# Redesigning a minibinder against the ribonuclease VapC9, one trial at a time

The target is ribonuclease VapC9 from Candidatus Micrarchaeota, possibly a single domain of it. VapC proteins are typically the toxin half of a toxin-antitoxin pair.

Target sequence: MPPRPVILDTNFLLIPFQFKIDIFRELEYLIEVSHSYVISSKTIKELQKLGKLIGKNGMAARLALKLVIANEKKIETVESQEYVDDWIVDYAQKNNAIVCTNDSELRKRLRRLDIKVITMKSKSKLGYV

The binder is an 85-residue helical minibinder.

Starting design: MREELEREKEELKRELKRLNRKKGGSDEEVDSFVDFLEIYPDLAPEVEEAFKEFLEDVFTEEEIREVERRIERLVRVLREIRRAQ

Predicted structure:
């Protein structure tokens, strides 16, 4: 069986620095099926751009990129020309993906399409919506 | 002991905050840095490099070496705390 794709958006990758949550440990616990992670190429470019900023936000983005590299065996980067949210919806529908996002508008779109969503439930916890 | 390790962690954080404040940085930056390192201690070289990037414009080489020593000790302490879980 192919592993179920799990999409990580930009804001989700910033969580470990912002909220002290080990997102991969939490996701391994929550997702009870074989899975692998997927990131849009636009997400990588956004983190690279944010990583040029001085201060906490730049540090968070640079560390998020290092976290992606450290987990590269289980993360696939997919080239995308579309806006990230539109790509996320399309990819998740076509591939039966789970989507990790804190964006309330994206979450509403995904829920209307019966796509499984994982979000922050508190400053210390992830969970399904 | 876990209590002694937590005490040493907090002392090292205070020392890093003192240095960070000399460059105009916030205590929150150090707290975030240490919390991330506690979660992912194997990324310590990357975190150290990111933190040092802000210090090099303000501090002497001796002060930067002090930061390096503090971070090295912090990584060891955080790994011991993680093992105790």
């Amino acid at each position: 069986m192919p592993p179920r794709p799990v999409i990580l958006d930009t804001n989700f990758l910033l969580i470990p620095f912002q909220f002290k949550i080990d997102i991969f440990r939490e996701l391994e616990y929550l997702i009870e099926v074989s899975h692998s992670y997927v990131i849009s190429s636009k997400t990588i470019k956004e983190l690279q751009k944010l990583g040029k900023l001085i201060g906490k936000n730049g540090m968070a983005a640079r560390l998020a990129l290092k976290l992606v590299i450290a987990n590269e065996k289980k993360i696939e980067t997919v080239e995308s020309q579309e806006y990230v949210d539109d790509w996320i919806v399309d990819y998740a529908q076509k591939n039966n993906a789970i989507v990790c996002t804190n964006d309330s508008e994206l979450r509403k779109r995904l829920r209307r399409l019966d796509i499984k969503v994982i979000t922050m439930k508190s400053k210390s916890k992830l969970g399904y919506v | 002991m876990r209590e002694e390790l937590e005490r040493e962690k907090e002392e090292l954080k205070r020392e890093l905050k003192r240095l960070n404040r000399k460059k105009g940085g916030s205590d929150e930056e150090v707290d975030s840095f240490v919390d991330f390192l506690e979660i992912y201690p194997d990324l310590a070289p990357e975190v150290e490099e990111a933190f040092k990037e802000f210090l090099e414009d303000v501090f002497t080489e001796e002060e930067i070496r002090e930061v390096e020593r503090r971070i090295e000790r912090l990584v060891r302490v955080l790994r011991e705390i993680r093992r105790a879980q």

Nothing here has been measured in a lab: the structures are modelled, and every effect is called from how a structure prediction model scores the interface.

In the starting model, the binder uses helix 2, helix 3 and the loops after them. The target offers a greasy strip (Pro16, Phe17, Met59, Leu63, Leu67) edged with positive charge (Lys20, Lys56, Arg62, Lys66). Binder Phe36 sits on target Pro16, Phe17 and Leu63, and binder Asp35 pairs with target Lys20. Binder Tyr40 hydrogen-bonds to target Asp22, and binder Glu53 forms a salt bridge with target Arg62. Each trial below changes the running best.

## Trial 1: arginine in place of Phe54

Phe54 is in the loop after helix 3, where it rests against the target's Ile54, Gly55 and Met59. The mutation trades an aromatic ring for a long, positively charged chain.

It seems that arginine in place of Phe54 is favorable to predicted binding, by a plain margin, so it is carried forward. The contacts don't explain this: the one notable feature of Arg54 is that it lies near target Arg62, a like charge that should be mildly unwelcome.

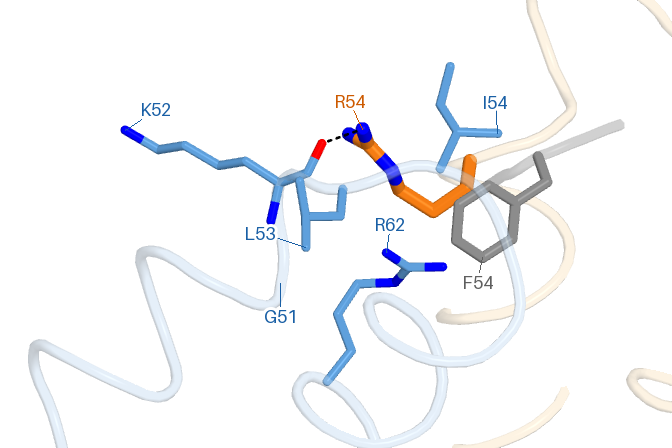
Close-up of arginine in place of Phe54, with the old side chain gray, the new one orange and target residues, including Ile54 and Arg62, blue. In every panel, a dashed line is a polar contact in that particular model; the text counts only contacts that most of the models share.

## Trial 2: lysine in place of Glu53 and of Arg82

Glu53, on helix 3, now makes only slight contact with target Arg62. Arg82, on helix 4, sits near target Arg25, a like charge.

With both lysines in, interaction with the target is predicted to be disfavoured, and the running best stands. The model finds no reliable placement, so there are no new contacts to read. A likely factor is the reversed charge at position 53, beside an arginine; the change at 82 keeps its charge.

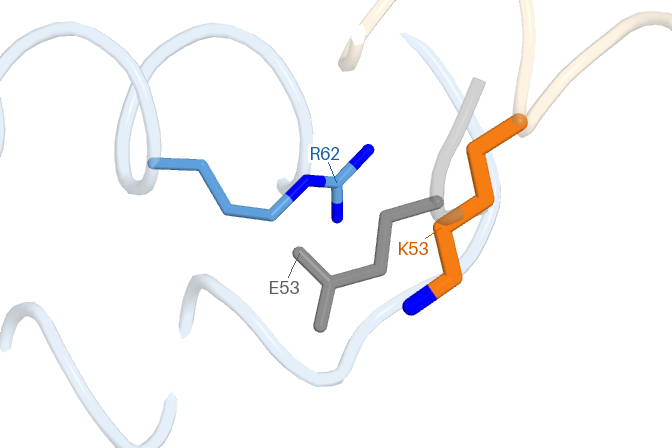
Close-up of lysine in place of Glu53, with target Arg62.

## Trial 3: valine in place of Ile39, leucine in place of Ile64

Ile39, on helix 2, touches target Pro16, Lys20, Ile21 and Asp22. Ile64, on helix 4, has no steady contact with the target.

The pair is scored, and the predicted verdict is inconsequential; the running best is kept. Val39 holds on to Lys20 and Asp22 but loses Pro16 and Ile21. Nearby, Ser32 loses its contacts with Phe17 and Lys56, while Glu29 gains a hydrogen bond to the backbone of Gly55. Valine is only slightly smaller than isoleucine and just as greasy, which probably keeps the change small.

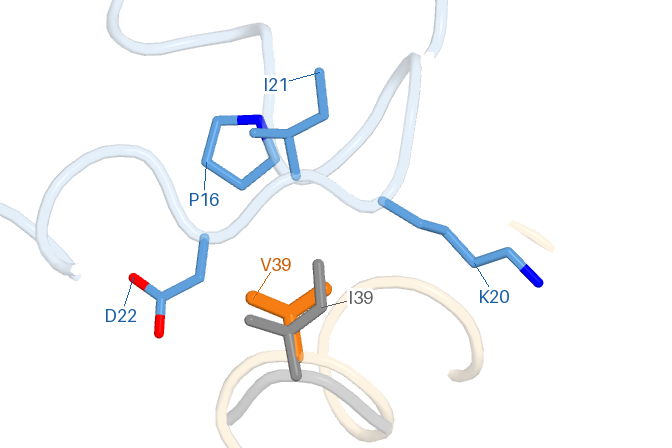
Close-up of valine in place of Ile39, with target Pro16, Lys20, Ile21 and Asp22.

## Trial 4: aspartate in place of Glu28, serine in place of Glu29

Both glutamates are on helix 2. Glu28 grazes target Lys56, and Glu29 lies against target Gly55.

Taken together, these mutations appear to disfavor binding in the prediction, and they are dropped. Asp28 has no steady contact left, and Ser29 makes only light ones with Phe17, Gly55 and Lys56. Both new side chains are shorter, and serine also gives up a negative charge near a lysine, which may be the cost.

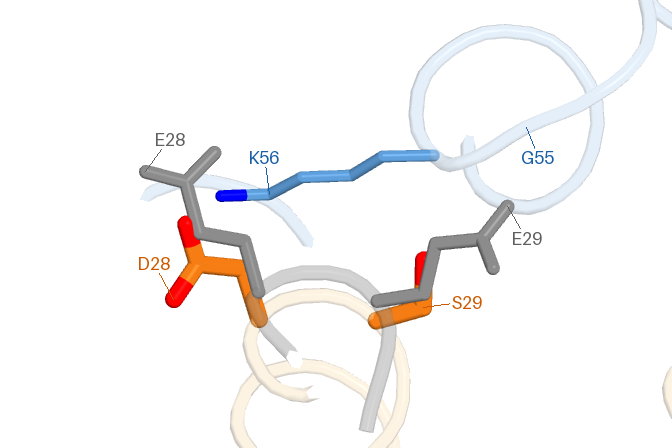
Close-up of serine in place of Glu29 and aspartate in place of Glu28, with target Gly55 and Lys56.

## Trial 5: aspartate in place of Ser32, glycine in place of Ala50

Ser32, on helix 2, touches target Phe17 and hydrogen-bonds to target Lys56. Ala50, on helix 3, lightly meets target Arg62 and Leu63.

Binding is what the model examines for this pair, and the predicted result is a loss relative to the running best, which is retained. No dependable pose emerges. An acid near Lys56 shouldn't be a problem by charge alone, so the contacts leave the loss unexplained, and the two mutations can't be told apart.

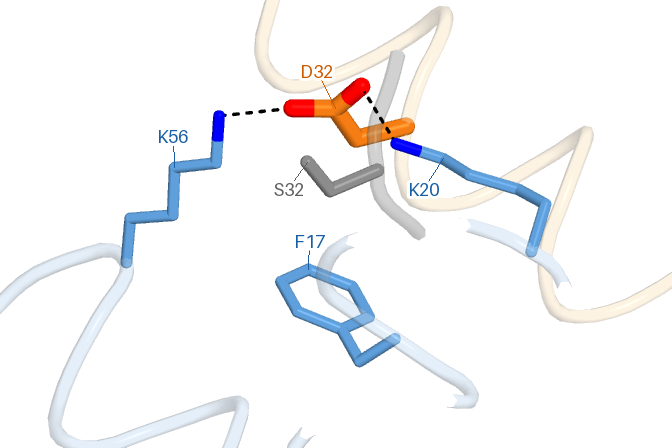
Close-up of aspartate in place of Ser32, with target Phe17, Lys20 and Lys56.

## Trial 6: methionine in place of Glu49

Glu49, on helix 3, forms a salt bridge with target Lys66. Methionine is similar in length but uncharged.

It seems that methionine in place of Glu49 is unfavorable to predicted binding, so the glutamate stays. The variant's position is too uncertain to list contacts. The simplest inference is that Lys66 loses its charged partner.

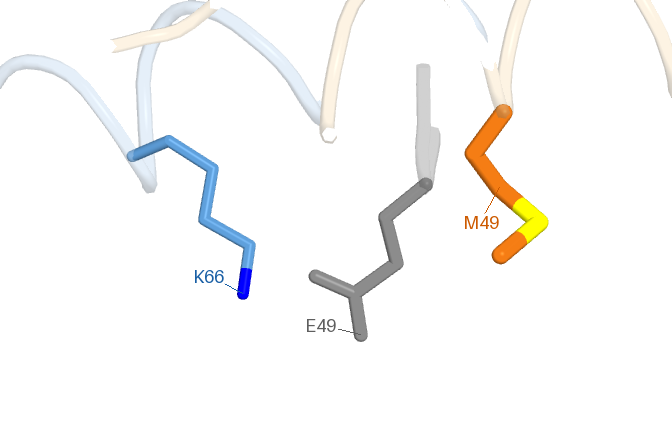
Close-up of methionine in place of Glu49, with target Lys66.

## Trial 7: lysine in place of Phe33, leucine in place of Phe36

These two aromatics are on helix 2. Phe33 touches target Met59; Phe36 covers target Pro16, Phe17 and Leu63.

With both changed, interaction with the target is predicted to be strongly disfavoured, and neither is kept. The model no longer places the binder with confidence. Putting a charge where a ring met greasy Met59 is a plausible cause, but losing the ring at 36 could matter as well.

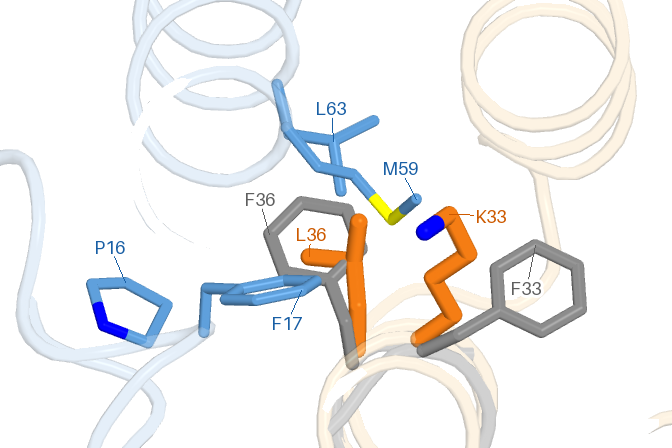
Close-up of leucine in place of Phe36 and lysine in place of Phe33, laid onto the earlier design's pose, with target Pro16, Phe17, Met59 and Leu63.

## Trial 8: tyrosine in place of Glu38, isoleucine in place of Leu43

Glu38, on helix 2, forms a salt bridge with target Lys20. Leu43, in the following loop, sits against target Leu67.

The double variant is scored, with a predicted verdict of strongly detrimental; the running best is unchanged. No trustworthy contacts remain. Leucine and isoleucine are the same size and equally greasy, so the lost negative charge at 38 is the more obvious suspect, though nothing here isolates it.

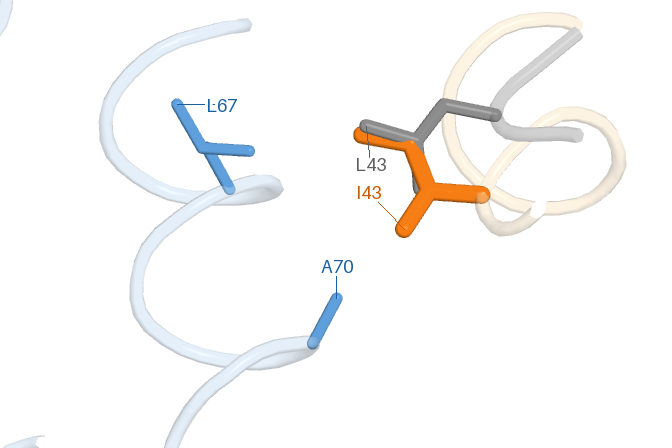
Close-up of isoleucine in place of Leu43, with target Leu67 and Ala70.

## Trial 9: lysine in place of Ser32

Position 32 comes up again, this time alone. Ser32 still touches target Phe17 and hydrogen-bonds to target Lys56.

Taken on its own, lysine in place of Ser32 appears to be binding-neutral in the prediction, and serine is kept. Lys32 stays on Phe17 and exchanges the Lys56 hydrogen bond for one to the backbone of target Gln18. One polar contact replacing another fits a result near parity.

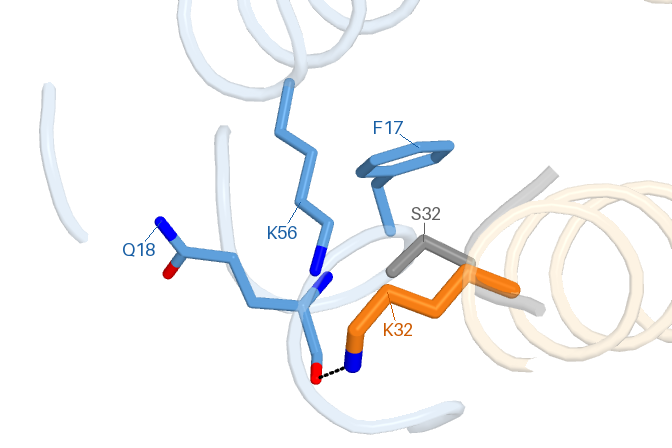
Close-up of lysine in place of Ser32, with target Phe17, Gln18 and Lys56.

## Trial 10: glutamate in place of Ser32, leucine in place of Val47

Ser32 has the contacts just described. Val47, on helix 3, touches target Leu63.

Binding of this pair is examined in the model, and the predicted result is a large gain over the running best; both mutations are carried forward. Glu32 keeps Phe17 and adds a salt bridge with target Lys20, while Leu47 reaches Phe17, Met59 and Leu63. Elsewhere, Glu29 gains a salt bridge with Arg62, and Glu38 loses its own with Lys20. An acid facing a lysine and a larger greasy side chain on a greasy surface both make sense, but their shares can't be separated.

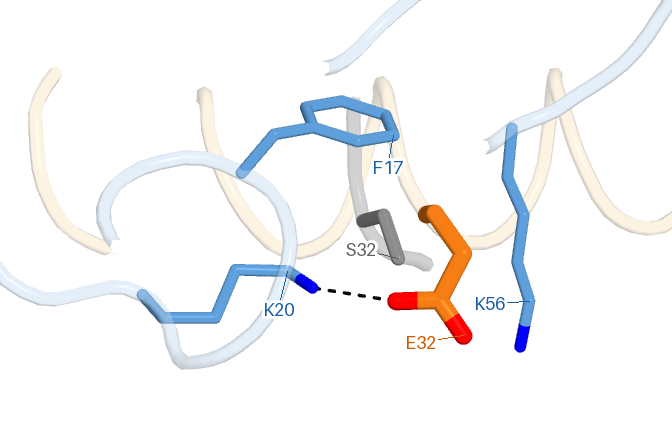
Close-up of glutamate in place of Ser32, with target Phe17, Lys20 and Lys56.

## Trial 11: aspartate in place of Glu49, isoleucine in place of Phe59

Glu49 lies against target Lys66. Phe59, in the loop before helix 4, has no steady contact with the target.

It seems that this pair, placed in the running best, is strongly unfavorable to predicted binding, and it is not kept. The pose is lost. Aspartate keeps the negative charge and Phe59 doesn't steadily touch the target, so the contacts give no clear reason.

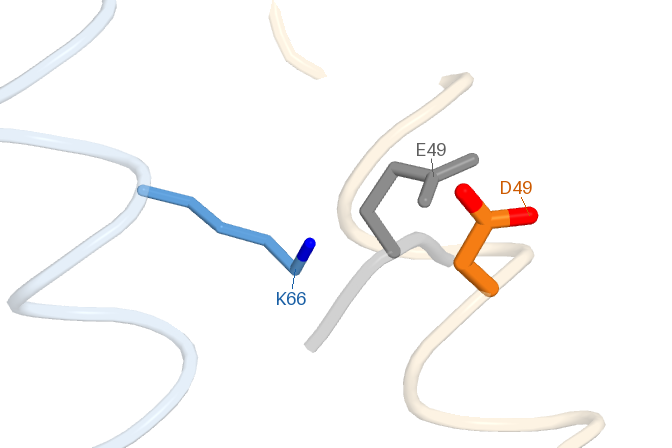
Close-up of aspartate in place of Glu49, with target Lys66.

## Trial 12: leucine in place of Glu48, aspartate in place of Glu49

Glu48, on helix 3, has no steady target contact; its neighbor Glu49 still lies against target Lys66.

With both mutations, interaction with the target is predicted to be favoured, by a plain margin, and both are carried forward. Leu48 also lacks a steady contact, and Asp49 stays on Lys66, so the contacts don't account for the gain. The result does show that aspartate at 49 is tolerable in this company, which casts some suspicion on the Phe59 change in trial 11.

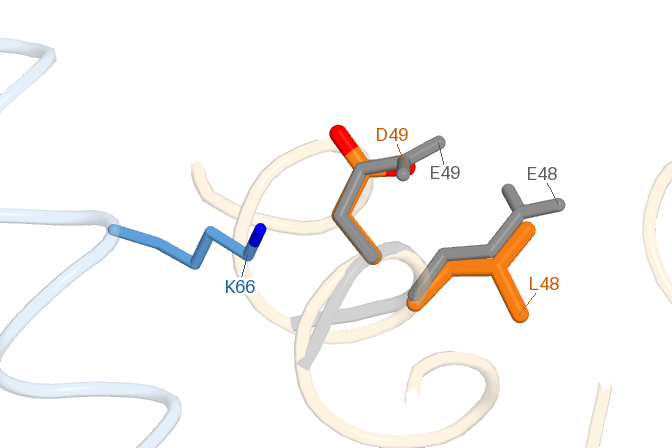
Close-up of aspartate in place of Glu49 and leucine in place of Glu48, with target Lys66.

## Trial 13: asparagine in place of Tyr40, aspartate in place of Leu47

Tyr40, in the loop after helix 2, touches target Lys20, Ile21, Asp22 and Arg25 and hydrogen-bonds to the backbone of Lys20 and Asp22. Leu47 rests on target Phe17 and Met59.

The variant is scored, and the predicted verdict is detrimental; the running best stays. The binder shifts on the target. Asn40 now meets Leu67, Asp47 forms a salt bridge with Lys66, and Glu29 loses its salt bridge with Arg62. The new charge pair apparently doesn't repay the lost aromatic and greasy contacts.

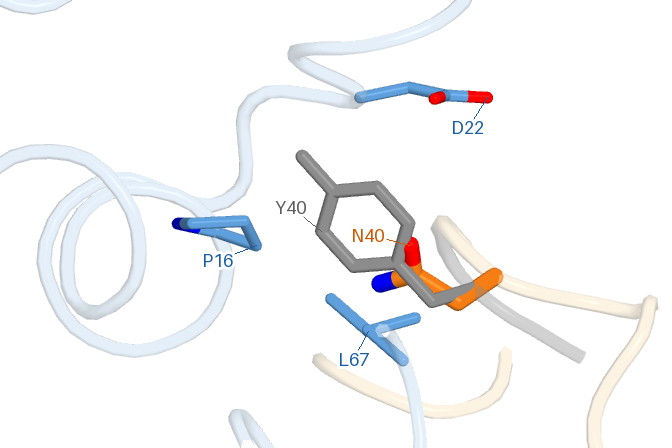
Close-up of asparagine in place of Tyr40, with the old binder laid onto the new pose and target Pro16, Asp22 and Leu67.

## Trial 14: lysine in place of Glu32

Glu32 lies on target Phe17 and forms a salt bridge with target Lys20. This single mutation reverses its charge.

Taken on its own, lysine in place of Glu32 appears to disfavor binding strongly in the prediction, so the glutamate stays. No credible pose comes back. Lysine facing Lys20 would replace attraction with repulsion. In trial 9 there was no such salt bridge to lose, which may be why lysine was neutral then.

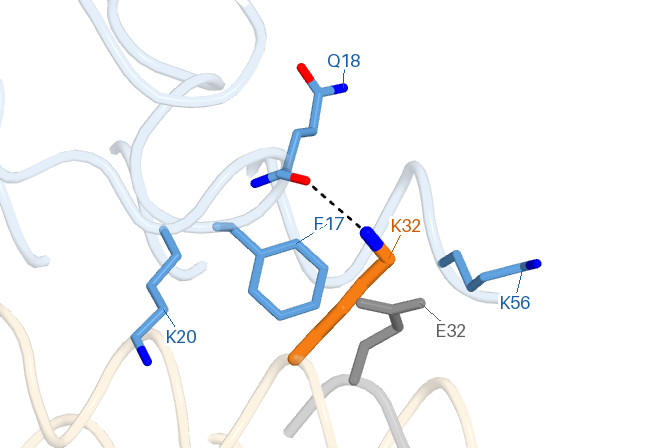
Close-up of lysine in place of Glu32, with target Phe17, Gln18, Lys20 and Lys56.

## Trial 15: aspartate in place of Leu47 and of Arg54

Leu47 sits on target Phe17 and Met59. Arg54 touches target Ile54 and Arg62, despite the like charge of the latter.

Binding is again examined in the model, and the predicted result is a large loss relative to the running best, which is kept. The complex can't be placed reliably. An acid near Arg62 looks reasonable on charge, so a charged group replacing greasy Leu47 is the likelier problem, without being proven.

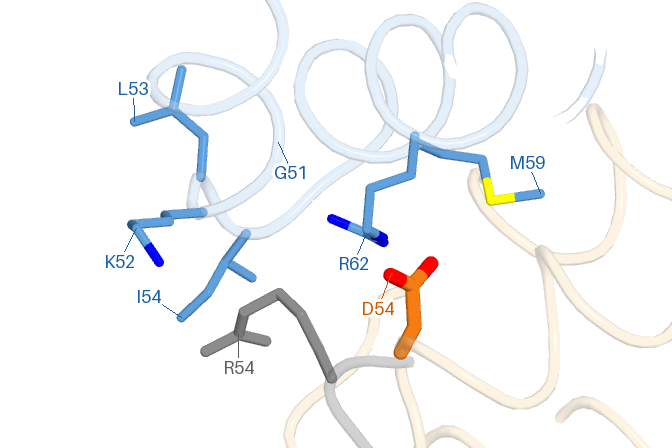
Close-up of aspartate in place of Arg54, laid onto the earlier design's pose, with target residues including Ile54, Met59 and Arg62.

## Trial 16: tyrosine in place of Glu28, isoleucine in place of Glu46

Glu28 now has a salt bridge with target Lys56. Glu46, on helix 3, lies along target Lys66, Leu67 and Ala70.

It seems that these two mutations together are strongly unfavorable to predicted binding, and both are dropped. The model gives no firm placement. Each removes a negative charge beside a target lysine, a likely shared cause.

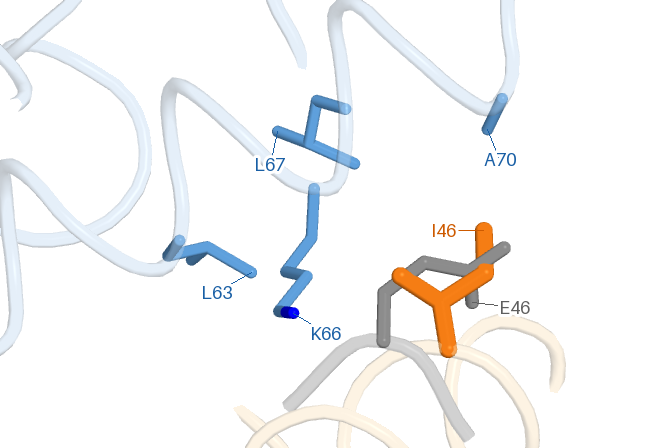
Close-up of isoleucine in place of Glu46, laid onto the earlier design's pose, with target Leu63, Lys66, Leu67 and Ala70.

## Trial 17: valine in place of Leu47, lysine in place of Arg54

The contacts at stake are those of trial 15, but these replacements are gentler: valine is still greasy, and lysine still positive.

With both in place, interaction with the target is predicted to be strongly disfavoured, and the running best holds. Again there is no settled pose. Valine is smaller and may cover Phe17 and Met59 less well, though that hardly explains so large a drop.

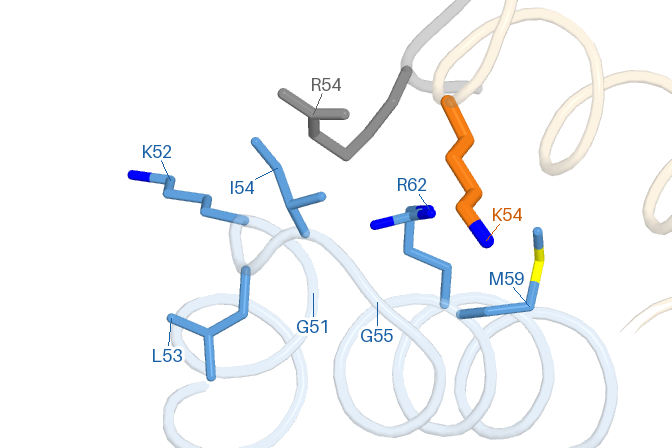
Close-up of lysine in place of Arg54, with target residues including Ile54, Met59 and Arg62.

## Trial 18: valine in place of Lys23

Lys23, near the end of helix 1, only brushes target Ile54.

This single mutation is scored, and the predicted verdict is strongly detrimental; Lys23 stays. The binder's placement becomes unclear. So slight a contact can't explain so large an effect, and the cause remains open.

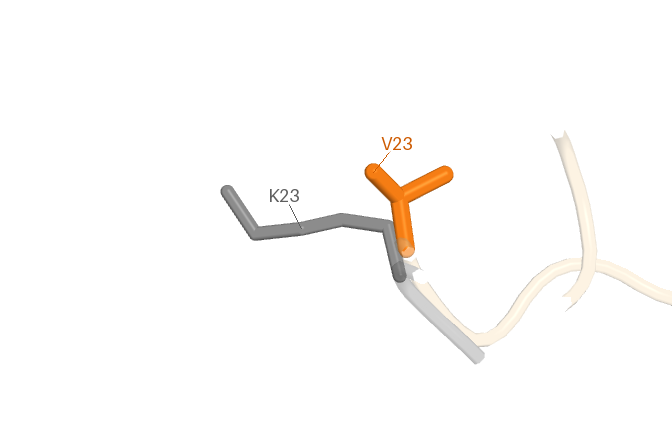
Close-up of valine in place of Lys23, laid onto the earlier design's pose, with no target residue close enough to be drawn.

## Trial 19: alanine in place of Phe36

Phe36 covers target Pro16, Phe17, Lys20 and Leu63. Alanine cuts the side chain back to a single methyl group.

Taken on its own, alanine in place of Phe36 appears to disfavor binding in the prediction, and the phenylalanine is kept. Ala36 touches only Phe17. The salt bridges from Glu28 to Lys56 and from Glu29 to Arg62 also disappear. Lost size and greasy surface are the probable reason.

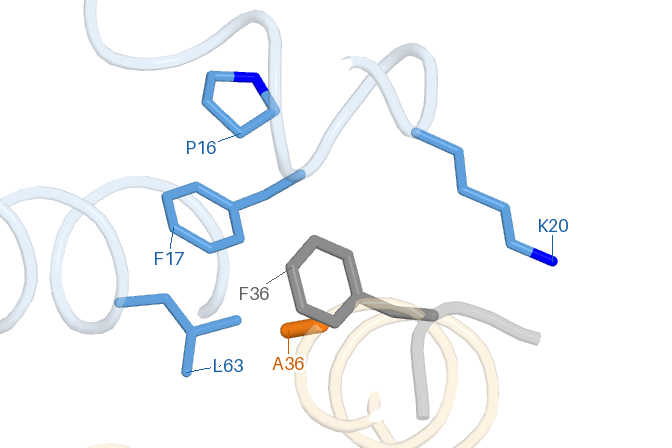
Close-up of alanine in place of Phe36, with target Pro16, Phe17, Lys20 and Leu63.

## The overall best

The best design is the one from trial 12. It carries Glu32, Leu47, Leu48, Asp49 and Arg54, and its predicted gain over the starting design is large.

Final design: MREELEREKEELKRELKRLNRKKGGSDEEVDEFVDFLEIYPDLAPELLDAFKERLEDVFTEEEIREVERRIERLVRVLREIRRAQ

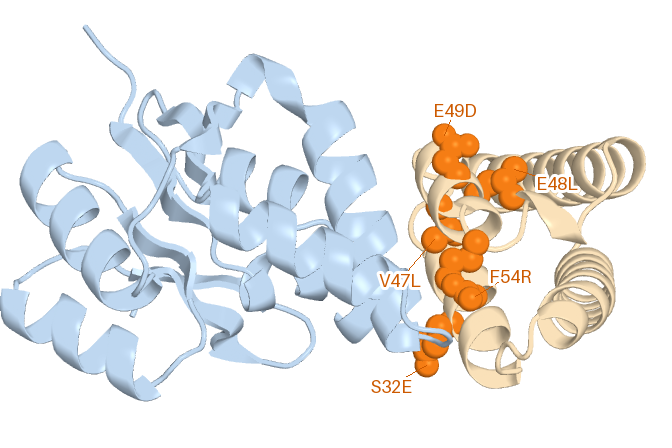
The whole final complex, with the target pale blue, the binder pale orange, and the side chains that differ from the start shown as orange spheres.

## What this target wants from a binder

The predictions favor a greasy center ringed with acids. At the center, position 36 wants a large aromatic: alanine alone is predicted to cost binding. Position 47 seems to want leucine, over Phe17 and Met59; aspartate and valine there both came with losses, though always beside a second mutation. Tyr40 and Leu43 look worth keeping on similar, unisolated evidence.

Around that center, the target's lysines and Arg62 favor negative side chains. Glutamate at 32, facing Lys20, has the clearest support, since reversing its charge alone is predicted to be very costly. Glu28, Glu29, Glu46 and Glu53 fit the same pattern, but were only tested in pairs. Position 49 wants an acid near Lys66: methionine alone does worse, while aspartate is accepted alongside Leu48.

What to avoid, then, is positive charge facing Lys20, neutral side chains where an acid meets a lysine, and shrinking the greasy center. Charge isn't the whole story, however. Arg54 is favored despite its closeness to Arg62, and Lys23 matters in the model for reasons the contacts don't show. Both are best left alone until something explains them.